Engineer: The target is an archaeal type II toxin-antitoxin system toxin of the RelE/ParE family: MPYEIIIPEKIQRIIDKKCDNHLKKRLYTKLLKLENAPQSYAKPLRVPLAGIWEIYFEKRWRVLFEINENEKMIIIVGFKHKDEMA

The starting binder is a 125-residue nanobody: QVQLVESGGGLVQAGGSLRLSCAASGRTFSIKAMGWFRQAPGKEREFVAAINWRDGSTYYADSVKGRFTISRDNAKNTVYLQMNSLKPEDTAVYYCAATNLDVEVLFSAELVRYWGQGTQVTVSS

Where do they meet?

Analyst: The site spans target strand residues Glu4, Ile5, Ile6 and Met73, nearby loops, and helices bearing Glu9, Asp16, Lys24, Lys25, Tyr28, Leu32 and Glu35. Numbering is sequential along each chain and follows no antibody scheme. All structures and binding effects here are computed, so they are plausible guesses rather than measurements. Each design makes replacements in the reference, the best binder so far, and is compared with it.

Engineer: Binder Arg27 in CDR1 forms salt bridges with target Glu4 and Glu71, and Arg113 in CDR3 forms one with target Glu35. Summarise the consequence of R27F+R113F.

Analyst: Greatly reduced predicted binding, so the start remains the reference. Neither phenylalanine can be placed reliably. Lost charge pairing is a likely cause, though the two replacements cannot be separated here.

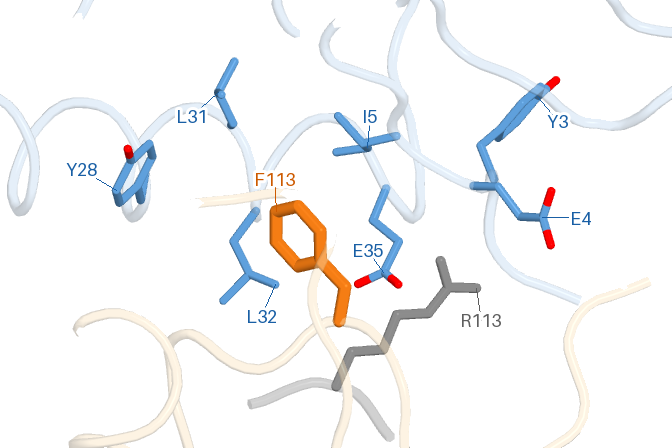
R113F near target Leu32 and Glu35, with the old side chain gray, the new one orange and target residues blue. The close-ups each come from a single predicted structure, whose polar contacts are dashed; some don't hold up in repeat predictions, and the text doesn't count them.

Engineer: In CDR3, Glu104 pairs with target Lys24, and Tyr114 hydrogen-bonds to target Glu4. Would you expect E104R+Y114F to help?

Analyst: No, it should hinder engagement. The new geometry is uncertain, but placing a positive charge near a lysine and removing a bonding hydrogen donor could each contribute.

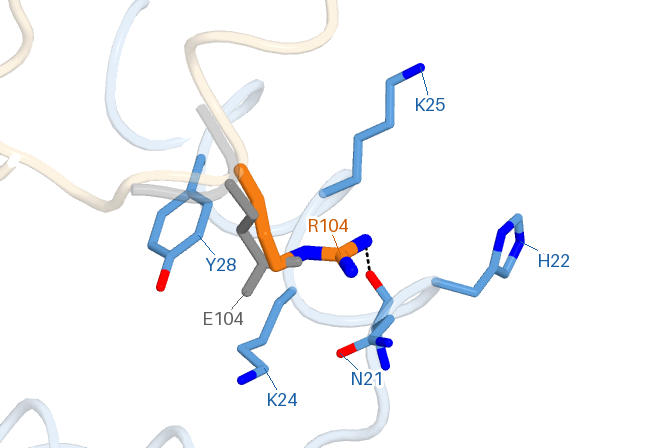
E104R near target Lys24, Lys25 and Tyr28.

Engineer: Asn100 in CDR3 only grazes target Glu4, Ile5 and Ile6. Can you tell me whether N100R damages the interface?

Analyst: Binding likely holds, and the reference stays. The arginine forms a salt bridge with target Glu4, and binder Phe29 meets target Ile6, but binder Tyr114 loses its hydrogen bond to that glutamate. The gains and loss may cancel.

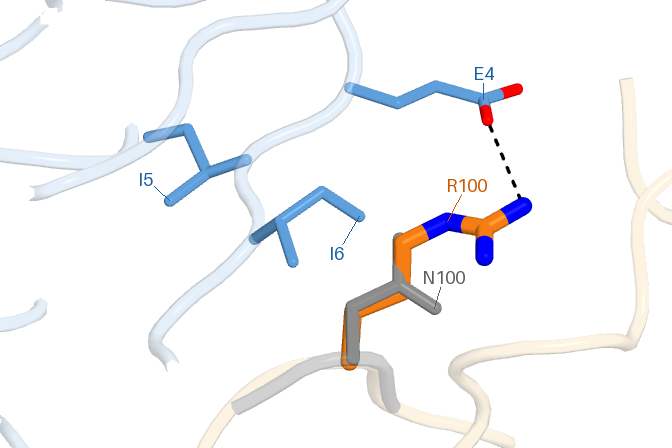
N100R beside target Glu4, Ile5 and Ile6.

Engineer: Does R113Y, which replaces the partner of target Glu35, reduce affinity?

Analyst: Yes, predicted affinity decreases. The tyrosine's position is unresolved, but a neutral ring presumably cannot substitute for a positive charge beside the glutamate.

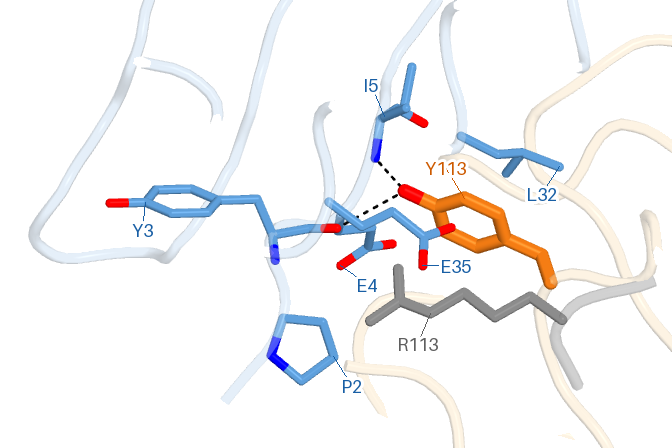
R113Y near target Leu32 and Glu35.

Engineer: Ser30 in CDR1 brushes target Ile6, while Leu101 in CDR3 nestles among target Ile5, Ile7, Tyr28 and Leu32. Your verdict on S30P+L101D: tighter, looser or the same?

Analyst: Much looser, by prediction, with no dependable bound arrangement. Burying a charge in that hydrophobic patch is probably costly, although proline could also distort CDR1.

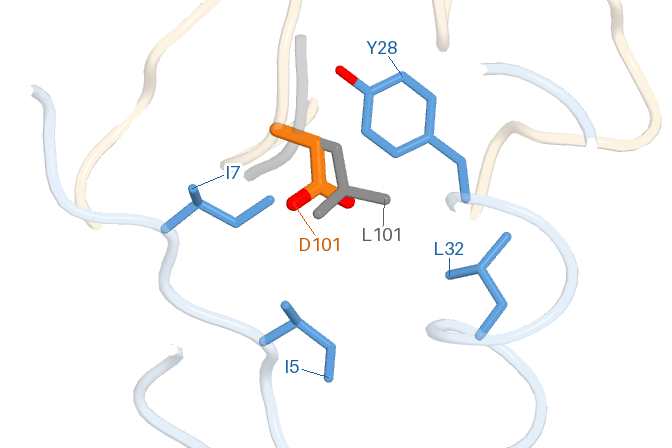
L101D laid onto the earlier design's pose, among target Ile5, Ile7, Tyr28 and Leu32.

Engineer: Binder Arg27 pairs with target Glu4 and Glu71, and Lys32 in CDR1 hydrogen-bonds to the backbone of target Ile7. What is the consequence of R27D+K32V?

Analyst: Reduced binding is predicted, and the new contacts are unclear. Aspartate may repel the glutamates, and a valine side chain cannot donate the hydrogen bond. Either could matter.

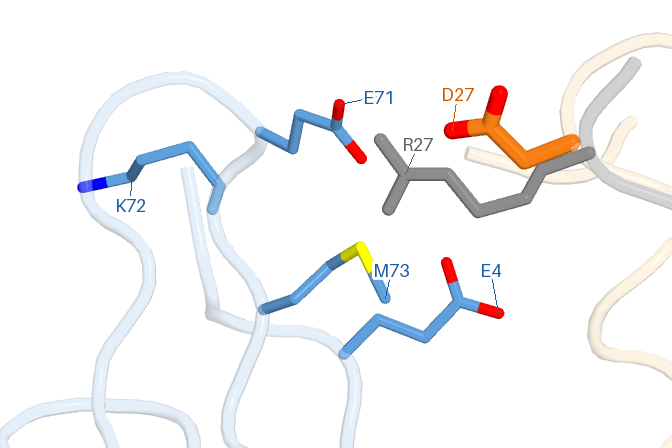
R27D near target Glu4, Glu71 and Met73.

Engineer: Asp102 in CDR3 pairs with target Lys24 and hydrogen-bonds to Tyr28, but lies near the like charge of target Asp16. Should D102L help?

Analyst: No, it is expected to hinder engagement. No trustworthy placement emerges, but leucine may suit these polar surroundings poorly, even with the repulsion gone.

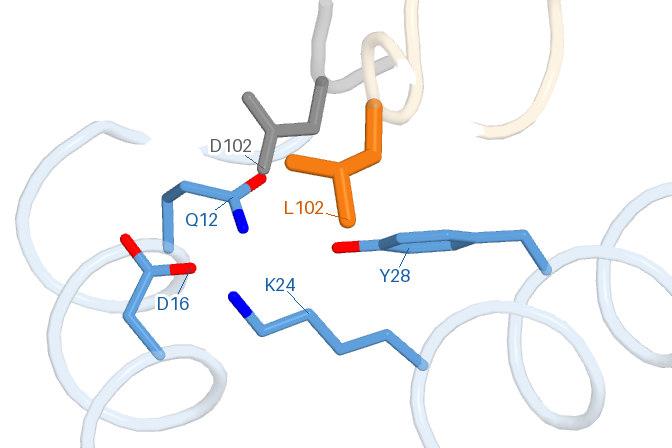
D102L among target Gln12, Asp16, Lys24 and Tyr28.

Engineer: R27N+L101Q changes the arginine between target Glu4 and Glu71 and the leucine in the target's hydrophobic patch. Does it damage the interface?

Analyst: Yes, predicted binding suffers badly. The bound geometry is uncertain. Asparagine lacks the charge and glutamine brings a polar amide into a greasy site, so both may contribute.

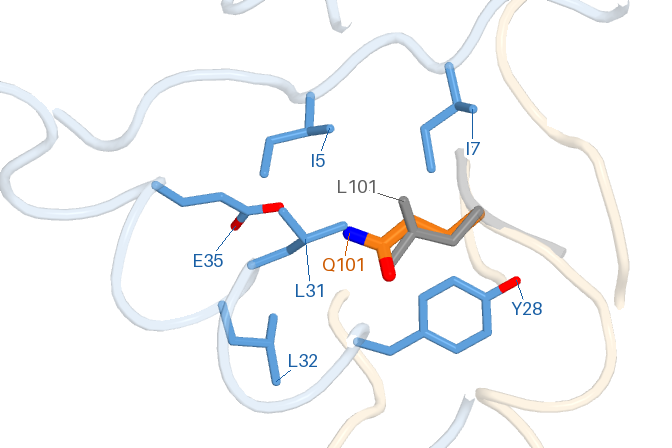
L101Q among target Ile5, Ile7, Tyr28 and Leu32.

Engineer: Ser108 in CDR3 hardly reaches target Lys25. Does S108D reduce affinity?

Analyst: No, predicted affinity increases, and this design becomes the reference. The aspartate forms a salt bridge with target Lys25, while Arg54 in CDR2 gains one with target Asp16. Turning a marginal contact into a charge pair probably helps.

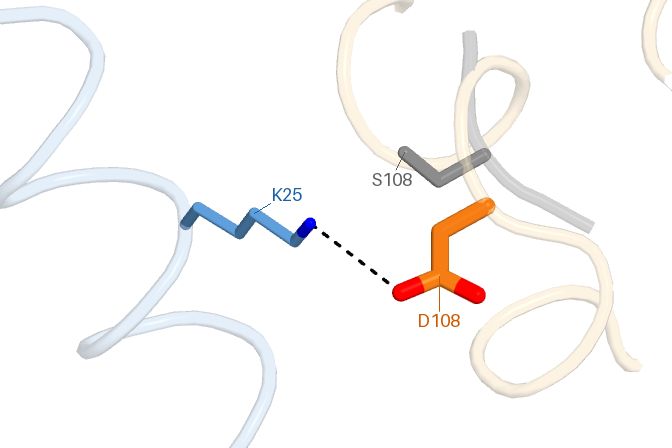
S108D beside target Lys25.

Engineer: Back to binder Asp102, which contacts target Lys24 and Tyr28. Is D102I tighter, looser or the same?

Analyst: Much looser in the prediction. Isoleucine cannot be located with confidence, but like leucine it offers no polar group to these neighbours, which may explain the loss.

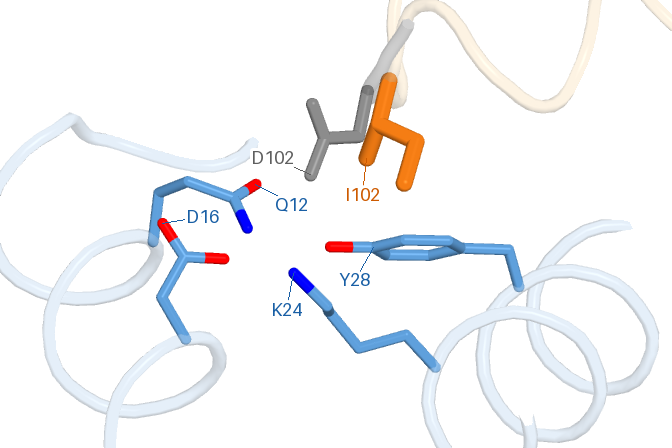
D102I among target Gln12, Asp16, Lys24 and Tyr28.

Engineer: Summarise the effect of D102Y, at that same spot by target Lys24 and Tyr28.

Analyst: Reduced predicted binding. Tyrosine rests against target Gln12 and Tyr28, but the aspartate's polar bonds disappear, as does the bridge from binder Arg54 to target Asp16. Added bulk apparently does not compensate.

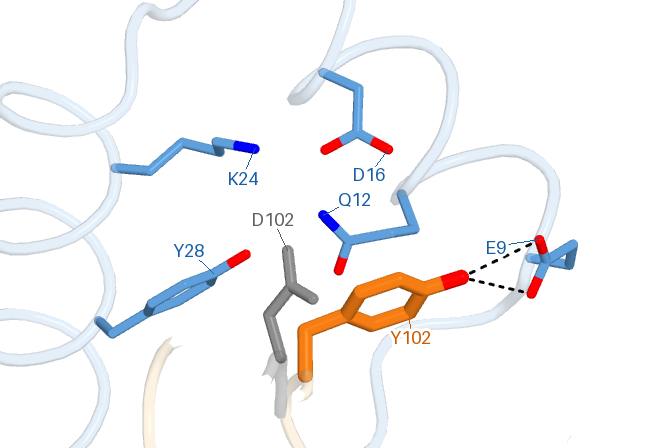
D102Y near target Gln12, Asp16, Lys24 and Tyr28.

Engineer: In the reference, binder Arg113 lies against target Leu32 and pairs with target Glu35. Would R113L help?

Analyst: No, it is expected to hinder engagement severely. Its contacts cannot be assigned, but a purely hydrophobic side chain seems insufficient beside the glutamate.

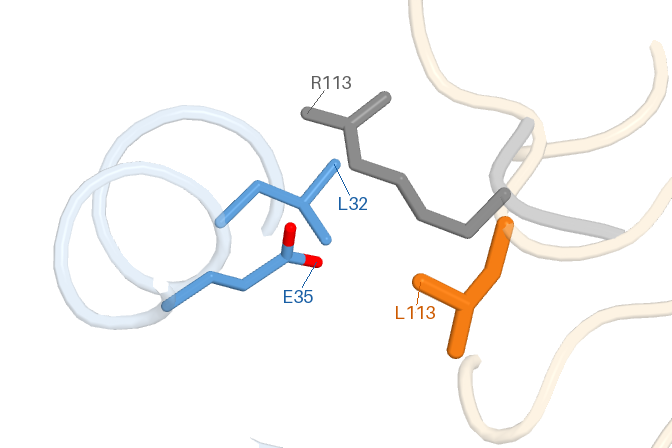
R113L beside target Leu32 and Glu35.

Engineer: Binder Ser30 has only glancing contact with target Ile6. Does S30W damage the interface?

Analyst: No, it benefits modelled binding and joins S108D in the reference. Tryptophan lies against target Ile6, probably covering hydrophobic surface that serine leaves exposed.

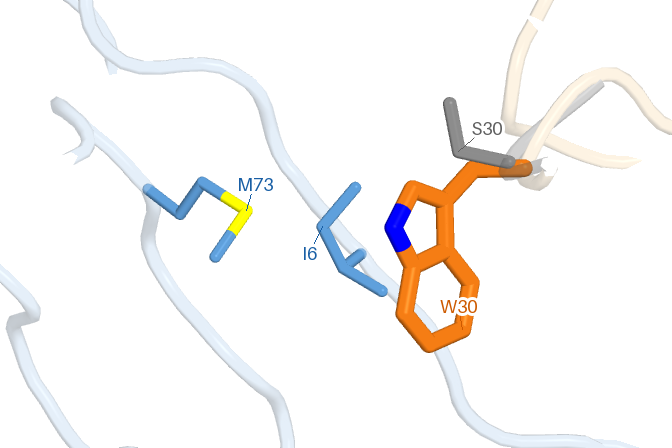
S30W near target Ile6 and Met73.

Engineer: Binder Lys32 hydrogen-bonds to the backbone of target Ile7. Does K32Y reduce affinity?

Analyst: Yes, computed affinity decreases. Tyrosine touches target Gln12 but gives up the backbone bond. Target Met73 gains contact with binder Trp30 and loses it with binder Arg27, and binder Arg54 loses its bridge to target Asp16. The lost polar bonds plausibly outweigh the new packing.

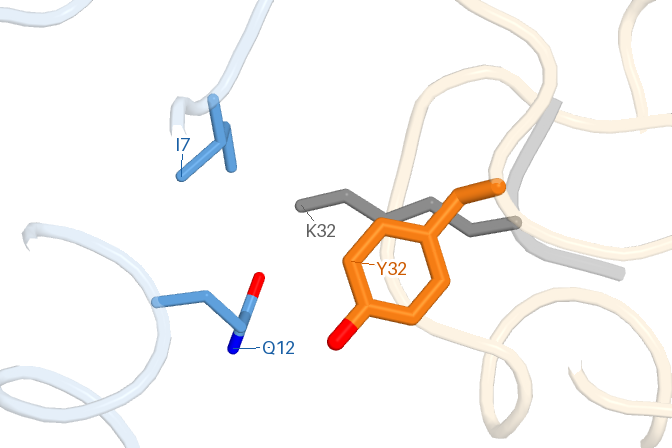
K32Y beside target Ile7 and Gln12.

Engineer: Neither Asn52 in CDR2 nor Glu110 in CDR3 consistently touches the target in this reference, although the glutamate pairs with target Lys25 in the starting design. Your verdict on N52S+E110S?

Analyst: Tighter, as predicted, so both replacements enter the reference. Neither serine makes lasting contact with the target, and binder Asp102 loses its salt bridge to target Lys24 and hydrogen bond to target Tyr28. The contacts do not explain this gain.

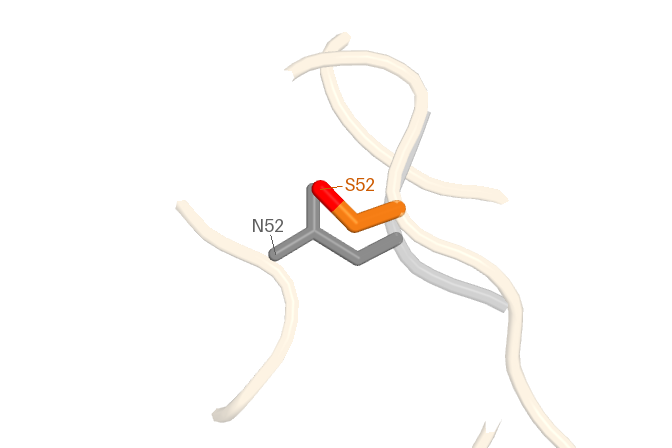
N52S, with no target residue close enough to be drawn.

Engineer: In CDR3, Val105 leans on target Tyr28, and Leu111 on target Lys25, Thr29 and Leu32. What follows from V105I+L111D?

Analyst: Reduced binding is expected. Isoleucine keeps the Tyr28 contact. The new aspartate pairs with target Lys25 and still touches Leu32 but leaves Thr29, while binder Asp108 loses its hold on that lysine. The design seems to swap one salt bridge for another while sacrificing hydrophobic contact.

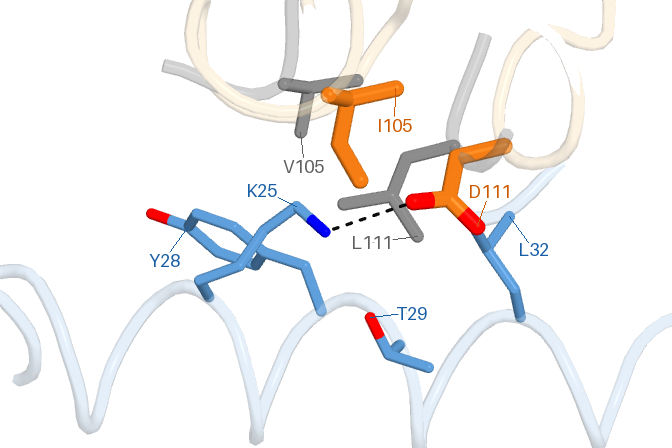
V105I+L111D near target Lys25, Tyr28, Thr29 and Leu32.

Engineer: Binder Arg113 still contacts target Leu32 and Glu35. Would you expect R113F alone to help?

Analyst: No, it is predicted to hinder engagement greatly. The ring touches target Pro2, Glu4 and Glu35 but makes no salt bridge. As with tyrosine and leucine, the missing charge is the likely cause.

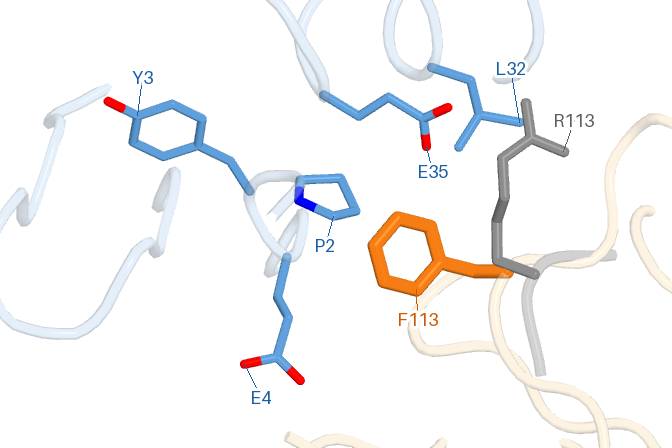
R113F near target Pro2, Glu4, Leu32 and Glu35.

Engineer: Which design is best overall?

Analyst: The one carrying S30W+N52S+S108D+E110S: QVQLVESGGGLVQAGGSLRLSCAASGRTFWIKAMGWFRQAPGKEREFVAAISWRDGSTYYADSVKGRFTISRDNAKNTVYLQMNSLKPEDTAVYYCAATNLDVEVLFDASLVRYWGQGTQVTVSS

It is predicted to bind far better than the start, with moderate confidence in the modelled interface.

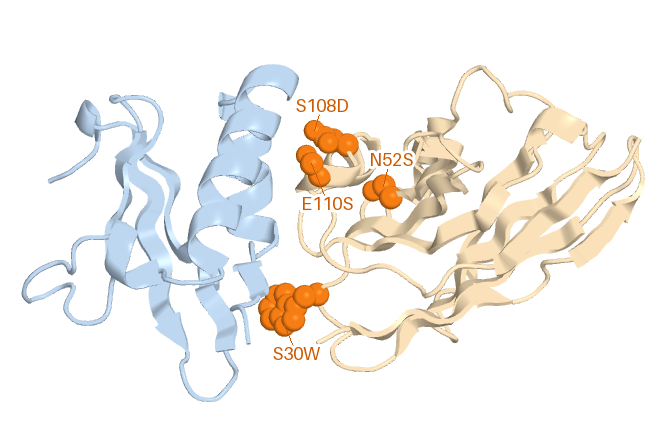
The final complex, with the target pale blue, the binder pale orange and side chains that differ from the start as orange spheres.

Engineer: What does this target want from a binder?

Analyst: The predictions favor a hydrophobic centre bordered by complementary charges. Binder Leu101, Val105 and Leu111 cover the patch around target Tyr28 and Leu32, and a large aromatic at binder position 30 covers target Ile6. Around these, the best-supported choices are Arg113 facing target Glu35, Asp108 facing target Lys25, and Lys32 reaching the backbone of target Ile7. Binder Arg27 also looks worth keeping beside target Glu4 and Glu71, though the evidence for it and for both leucines comes only from paired replacements. The serines at 52 and 110 are favored together, for unclear reasons.

The predictions argue against hydrophobic or aromatic replacements at binder position 113, and likewise at 102, even though that aspartate's polar bonds are absent from the final model. They also discourage polar residues in the hydrophobic centre, and new charge pairs that merely take a partner from another binder residue.